Biochemist: The target is a YbhB/YbcL family Raf kinase inhibitor-like protein from an unclassified Rhizobium, possibly just one domain of it.

Its sequence: MPFLSSSAFANGGPIPKKHTRLGEKIAPALSWSGAPDNVKSFAIVIEDPDAPYGTFRHWGVYNIAPTNNGLQESSDTANGSGLRFSDNNFGNRRYDGPEPPRGHGVHHYHFTVAALDVPNLTVPASAAIEAMWEEAQNQMLAKSSLMGTFQQV

The starting 82-residue minibinder: QIEKEDFLYKFYFKQSKIRLKSAKIADEEIIAEMKEFFQEYQEELEESKEELSEEEYEEILEEMKESQERFFEELLERRKKR

A model of the two together, with the target as the first chain:
Amino acid sequence: MPFLSSSAFANGGPIPKKHTRLGEKIAPALSWSGAPDNVKSFAIVIEDPDAPYGTFRHWGVYNIAPTNNGLQESSDTANGSGLRFSDNNFGNRRYDGPEPPRGHGVHHYHFTVAALDVPNLTVPASAAIEAMWEEAQNQMLAKSSLMGTFQQV
Amino acid sequence: QIEKEDFLYKFYFKQSKIRLKSAKIADEEIIAEMKEFFQEYQEELEESKEELSEEEYEEILEEMKESQERFFEELLERRKKR
Repeated sequence: MPFLSSSAFANGGPIPKKHTRLGEKIAPALSWSGAPDNVKSFAIVIEDPDAPYGTFRHWGVYNIAPTNNGLQESSDTANGSGLRFSDNNFGNRRYDGPEPPRGHGVHHYHFTVAALDVPNLTVPASAAIEAMWEEAQNQMLAKSSLMGTFQQV
Repeated sequence: QIEKEDFLYKFYFKQSKIRLKSAKIADEEIIAEMKEFFQEYQEELEESKEELSEEEYEEILEEMKESQERFFEELLERRKKR
């Protein structure tokens, strides 16, 4: 089972402003370990179930090589990496970080990495995160989660 | 009262539901639905104008405009690859 972490924040801890739409808007670095020996690829989703109109998806990444145990900062801007990015709920194929409404309290952002039994997911290039993640779940060997928080007062 | 972030979250959430349908319905149908959606939200923004600062209004308008342009640009790219 992969163990997901970030050097930017502790599990259950605050996400730095640097990684939000209020700051530098940079995708955080992620690291994972303990993937099954037979893993063929990884996929990642970031979800905010506290958003006012339902779960809001901030990033979807798939076709991460099985030899990879992490993503560096700003990995959503790396051309030619072989990574594929899903259409997030802002309509972009990139990382878009937290910007929760003022006064709504703390939002909980769930980062999930899935180890998959296929080298490539079969989804359209412009697939929404929801569609990509549904297919990832069909091929899933294991998963791990990391939660970060953020609020605007 | 209307806050910029709440307006935009509602806009993006609803847009995302329409985008999710695009794999399941004809291009002409998704185009029509998205055009109606953008028109509806432009009208809602104008109705809310007095509750927003000029800066907030401009920021929302810019985000909605960029989102609309991106959607139709991506659709045109997809049709060229047929």

What is the site like?

Structural biologist: Mostly loops, offering aromatic and proline surfaces such as Tyr53, Phe90 and Pro101 among charged residues such as Asp87, Glu99 and Arg102. The binder meets it with helices 1 and 3. All structures and outcomes here are model predictions, and experiments might show otherwise.

Biochemist: Is the variant with D6E, K10M and E63R predicted to strengthen or weaken binding?

Structural biologist: Predicted to strengthen it. Asp6 hydrogen-bonds to target Tyr53, whereas the longer Glu6 reaches target Pro101 and hydrogen-bonds to His104. Met10 keeps lysine's contact with Tyr53, without the charge. In helix 3, Arg63 trades a salt bridge with target Arg21 for one with Glu99, though Arg21 is now a like-charged neighbour. Any of these could contribute. This becomes the template, the design that further substitutions build on.

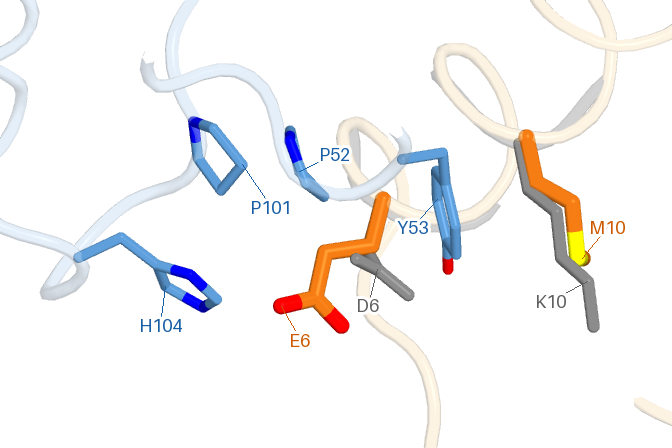
D6E and K10M near target Tyr53, Pro101 and His104, with old side chains gray, new ones orange and target residues blue. In every panel, a dashed line is a polar contact in that particular model; the text counts only contacts that most of the models share.

Biochemist: If L20R and A23F were made, would you call the result a stronger or weaker binder?

Structural biologist: Weaker, in the model. Leu20 in helix 1 rests against target Glu130, and arginine adds a salt bridge there. Loop residue 23, previously without a steady partner, now touches target Ser126. These apparent gains don't explain the decline.

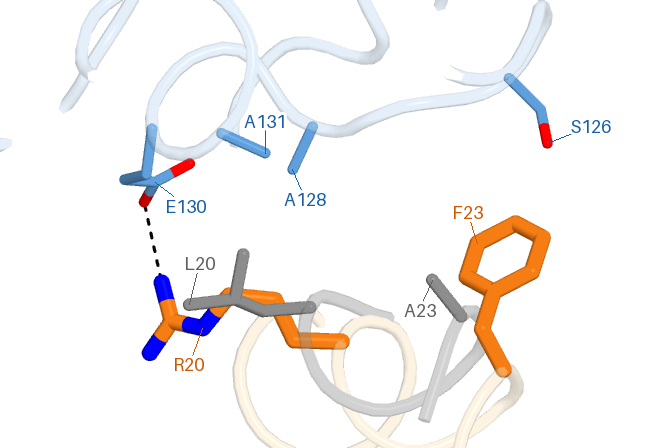
L20R and A23F beside target Ser126, Ala128 and Glu130.

Biochemist: What is your best estimate for E3I with Y12F: does it strengthen, weaken or preserve binding?

Structural biologist: Preserves it, by this estimate. Loop residue 3 only grazes the target either way. In helix 1, Phe12 sits against target Phe56 and Phe90 just as tyrosine does, suggesting the hydroxyl is dispensable. The template stays.

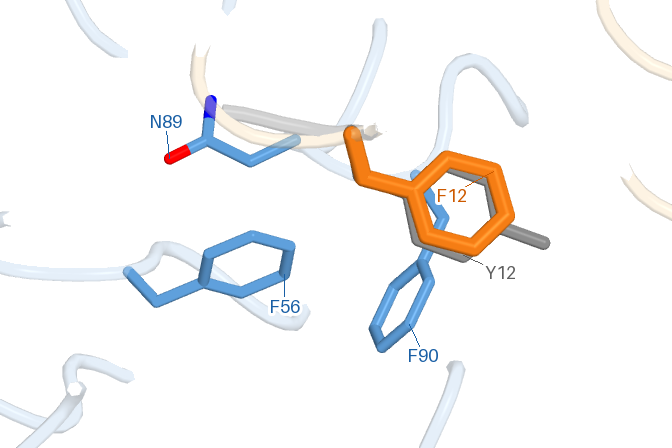
Y12F beside target Phe56, Asn89 and Phe90.

Biochemist: What happens to binding in the variant with K4I, Y12Q and L20K?

Structural biologist: It is predicted to fall sharply, and the binder can't be placed with confidence. In the template, Lys4 only brushes target Glu99, Tyr12 lies on the two phenylalanines, and Leu20 meets Glu130. Losing the aromatic ring is a plausible cause, but it isn't isolated.

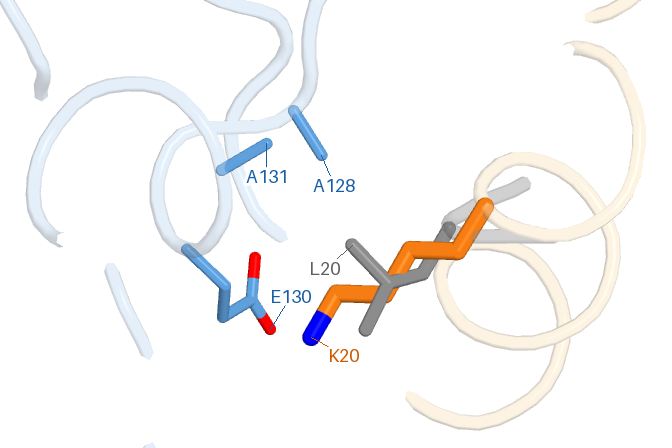
L20K, laid onto the template's pose, near target Ala128, Glu130 and Ala131.

Biochemist: Do L20A, R63K and R70I improve binding?

Structural biologist: No, they make predicted binding much worse. Ala20 no longer reaches target Glu130. Lys63 loses the bridge to Glu99 yet remains near the positive Arg21. In helix 3, Arg70 hydrogen-bonds to target Asn92 and the Gly91 backbone, which isoleucine's side chain cannot do. A new salt bridge from binder Lys17 to Glu130 apparently can't compensate.

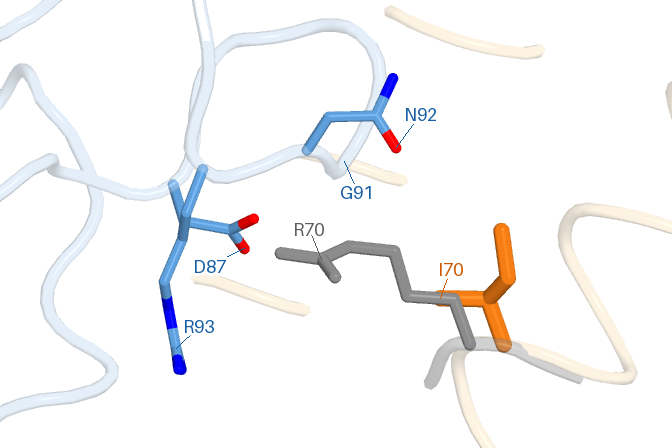
R70I beside target Asp87, Gly91 and Asn92.

Biochemist: Say whether M10W with E59K raises binding.

Structural biologist: It doesn't; predicted binding drops steeply. Trp10 still contacts target Tyr53, and Lys59 in helix 3 turns a repulsion with target Glu99 into a salt bridge. However, binder Glu5 loses target Pro101 and Gln152, while Glu6 gains Pro52 and Tyr53. Perhaps the bulky ring shifts helix 1, though either substitution could be responsible.

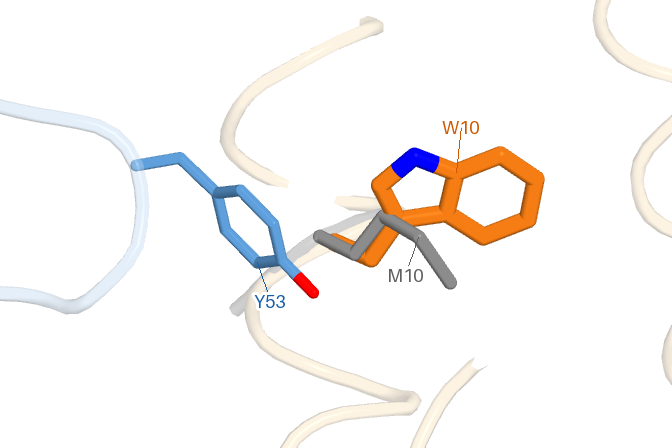
M10W beside target Tyr53.

Biochemist: Is the R19Y, L20N variant predicted to bind more strongly or more weakly?

Structural biologist: Much more weakly, by prediction. In helix 1, Arg19 forms a salt bridge with target Asp87. Tyrosine hydrogen-bonds to Asp87 and the Ser126 backbone, but has no charge to pair. Asn20 only skims target Glu130, and binder Tyr9 loses Tyr53. The lost charge pair and looser packing may both matter.

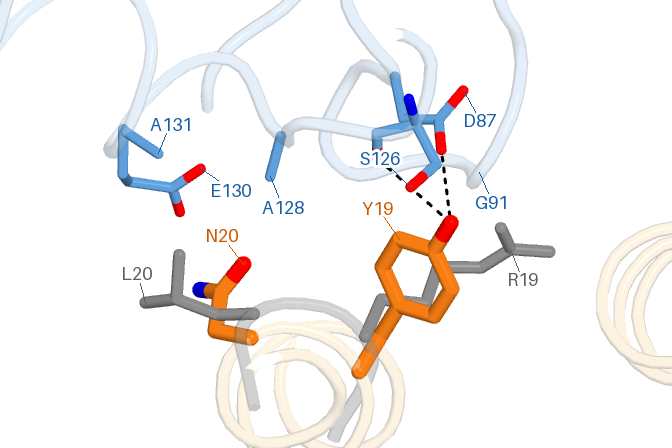
R19Y and L20N near target Asp87, Ser126 and Glu130.

Biochemist: With E5D, R19S and E74T, would you expect a stronger or weaker binder?

Structural biologist: I'd expect a weaker one. The shorter Asp5 in helix 1 gains a salt bridge with target Arg102 but loses Glu99 and Gln152. Thr74 in helix 3 removes a like charge near target Asp87, while Ser19 has no steady contact at all. Losing Arg19's bridge is again a suspect.

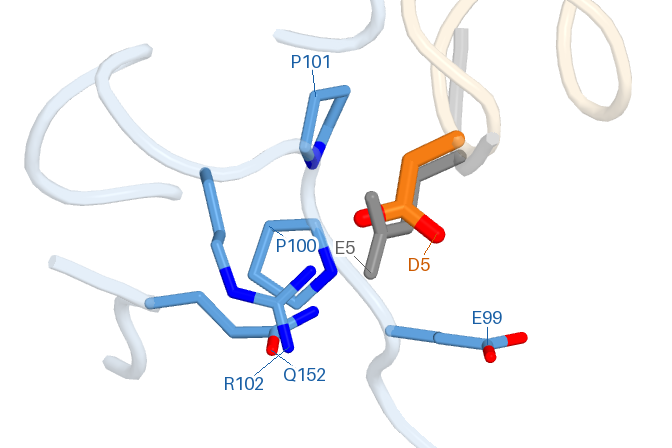
E5D among target Glu99, Pro101, Arg102 and Gln152.

Biochemist: Could you estimate whether E3N with Y9F strengthens, weakens or preserves binding?

Structural biologist: Preserves it, on this estimate, so neither is kept. Asn3 gains a hydrogen bond to the backbone of target Arg102. In helix 1, Phe9 gives up tyrosine's contacts with target Tyr53 and Glu99, including a backbone hydrogen bond, but still nestles against Ala51, Pro52 and Phe56 and adds Pro101. The ring seems to do most of the work.

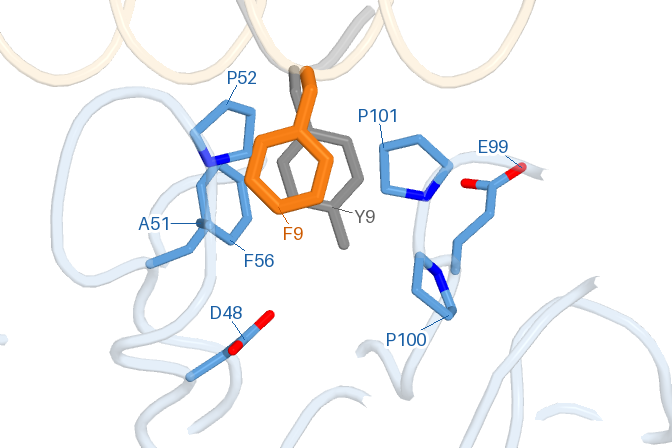
Y9F among target Ala51, Pro52, Phe56, Glu99 and Pro101.

Biochemist: What happens with R63E and E74K?

Structural biologist: Binding likely goes down. Glu63 regains its bridge to target Arg21 but now faces Glu99 with the same charge. Lys74 pairs with target Asp87, yet sits near the positive Arg93, and binder Arg19 loses its own bridge to Asp87. The new pair may merely displace an existing one.

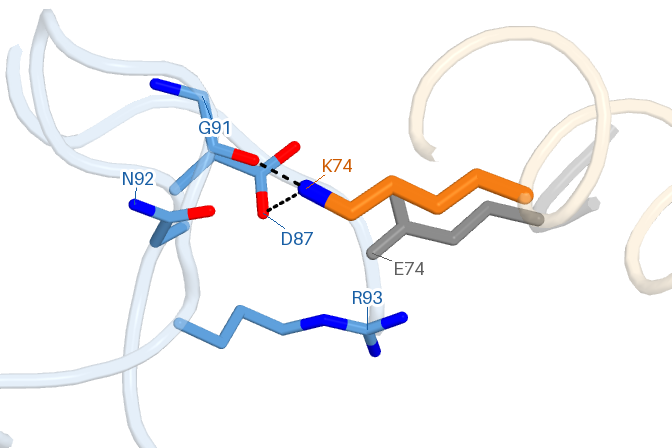
E74K near target Asp87, Gly91 and Arg93.

Biochemist: Do Y12V, S16R and R63D improve binding?

Structural biologist: No, the prediction is far worse, with no reliable placement of the binder. Valine removes the ring lying on target Phe56 and Phe90, arginine may crowd the spot where the small Ser16 meets target Asn89, and aspartate cannot pair with Glu99. Both variants without a ring at 12 lose their pose, which is suggestive, though each carries other substitutions.

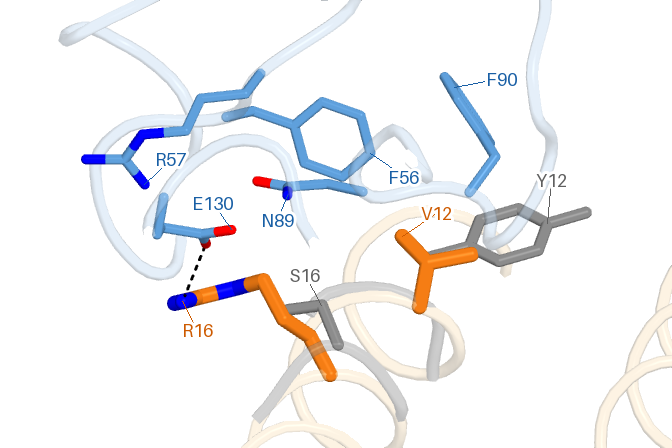
Y12V and S16R near target Phe56, Asn89 and Phe90.

Biochemist: Say whether E3V with L52F raises binding.

Structural biologist: It does, in the prediction, and this becomes the template. Val3, like the glutamate it replaces, only grazes target Pro101 and Arg102. Loop residue 52 has no steady target contact as leucine or phenylalanine. The contacts don't explain the gain.

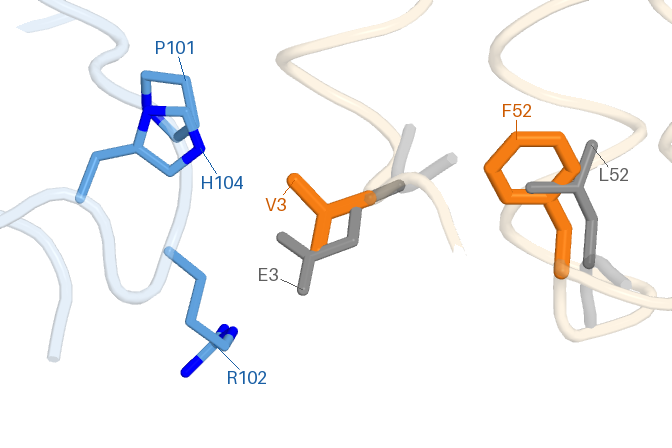
E3V and L52F, with target Pro101, Arg102 and His104.

Biochemist: Are L20R, E43K and E74R predicted to strengthen or weaken binding?

Structural biologist: Neither; predicted binding stays about the same, as does the template. Arg20 bridges to target Glu130 and Arg74 to Asp87, while residue 43 in helix 2 makes no steady contact. Against that, Arg74 lies beside target Arg93, binder Ser16 loses Asn89, and Arg19 loses Gly91. Gains and losses may cancel.

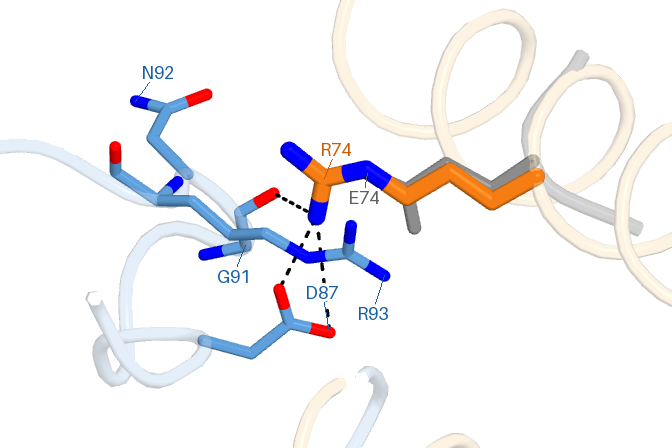
E74R near target Asp87, Gly91 and Arg93.

Biochemist: If L20R, A23F and S48L were made, would the binder be stronger or weaker?

Structural biologist: Neither; it is modelled as comparable, and isn't adopted. Arg20 again pairs with target Glu130, Phe23 spreads over target Pro124, Ser126 and Ala127, and residue 48 in helix 2 remains without a steady partner. L20R with A23F fares worse on the earlier template, but both the background and S48L differ here. Neither time do the extra contacts bring a predicted gain.

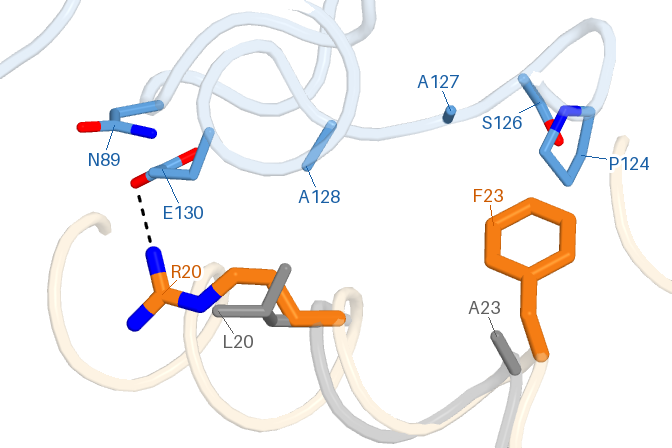
L20R and A23F near target Pro124, Ser126, Ala127 and Glu130.

Biochemist: Your best estimate for V3Q with R70K: strengthens, weakens or preserves?

Structural biologist: Preserves, by this estimate, so the template is unchanged. Gln3 settles against target Pro101 and Arg102, hydrogen-bonding to the latter's backbone. Lys70 loses arginine's hydrogen bond to target Asn92 but still lies against it. A long, positive side chain may suffice there, unless Gln3 is masking a loss.

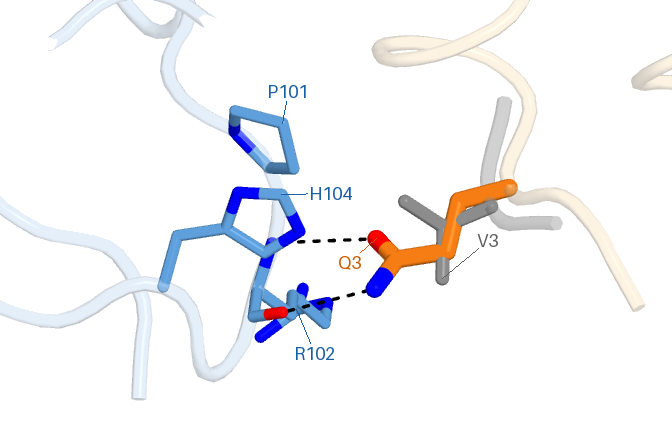
V3Q beside target Pro101, Arg102 and His104.

Biochemist: What happens to binding with V3E, F52L and R70E?

Structural biologist: It likely goes down a long way. The first two substitutions undo the earlier gain, although Glu3 hydrogen-bonds to the target Arg102 backbone and residue 52 still has no steady contact. Glu70 hardly reaches target Asn92, and binder Glu6 loses packing against His104. As with isoleucine, losing hold of Asn92 accompanies a large drop, so R70E probably adds to the cost.

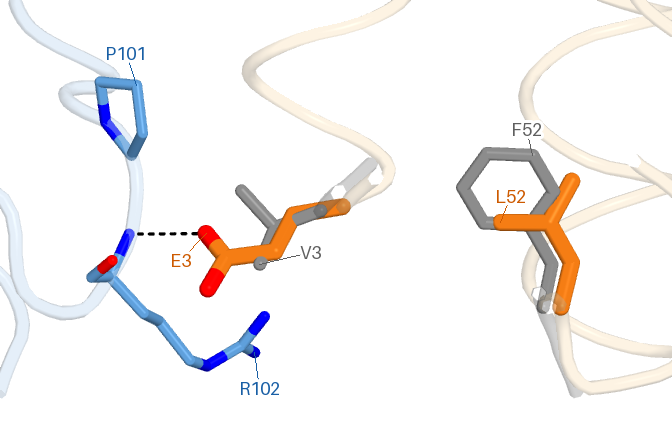
V3E and F52L, with target Pro101 and Arg102.

Biochemist: Which design comes out best overall?

Structural biologist: The template carrying E3V, D6E, K10M, L52F and E63R. It is predicted to bind better than the starting design, with a confidently modelled interface.

Its sequence: QIVKEEFLYMFYFKQSKIRLKSAKIADEEIIAEMKEFFQEYQEELEESKEEFSEEEYEEILERMKESQERFFEELLERRKKR

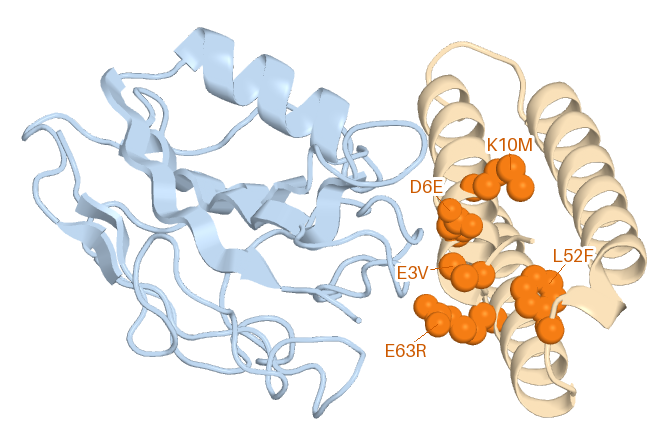
The final complex, with the target pale blue, the binder pale orange and side chains that differ from the start as orange spheres.

Biochemist: So what does this target want from a binder?

Structural biologist: The predictions favor a helix 1 with aromatic rings at 9, against target Pro52 and Phe56, and at 12, against Phe56 and Phe90. Tyrosine or phenylalanine seems to serve at either. Around them, they favor Glu5 and Glu6 by target Pro101, Met10 and Phe13 on Tyr53, a small Ser16 at Asn89, and Arg19 paired with Asp87. Position 20 appears to need enough length to reach target Glu130, as leucine and arginine have.

On helix 3, they favor Arg63 facing target Glu99 and arginine, or perhaps lysine, at 70 against Asn92. Val3 and Phe52 are favored together, for no evident reason.

The predictions discourage removing the ring at 12, replacing Arg19, shortening 20, and putting acids at 63 or 70, and possibly bulk at 10 or 16. These are inferences, since every variant combines substitutions. Nor is an added salt bridge enough: new ones from 20, 59 and 74 all appear in variants with no predicted gain.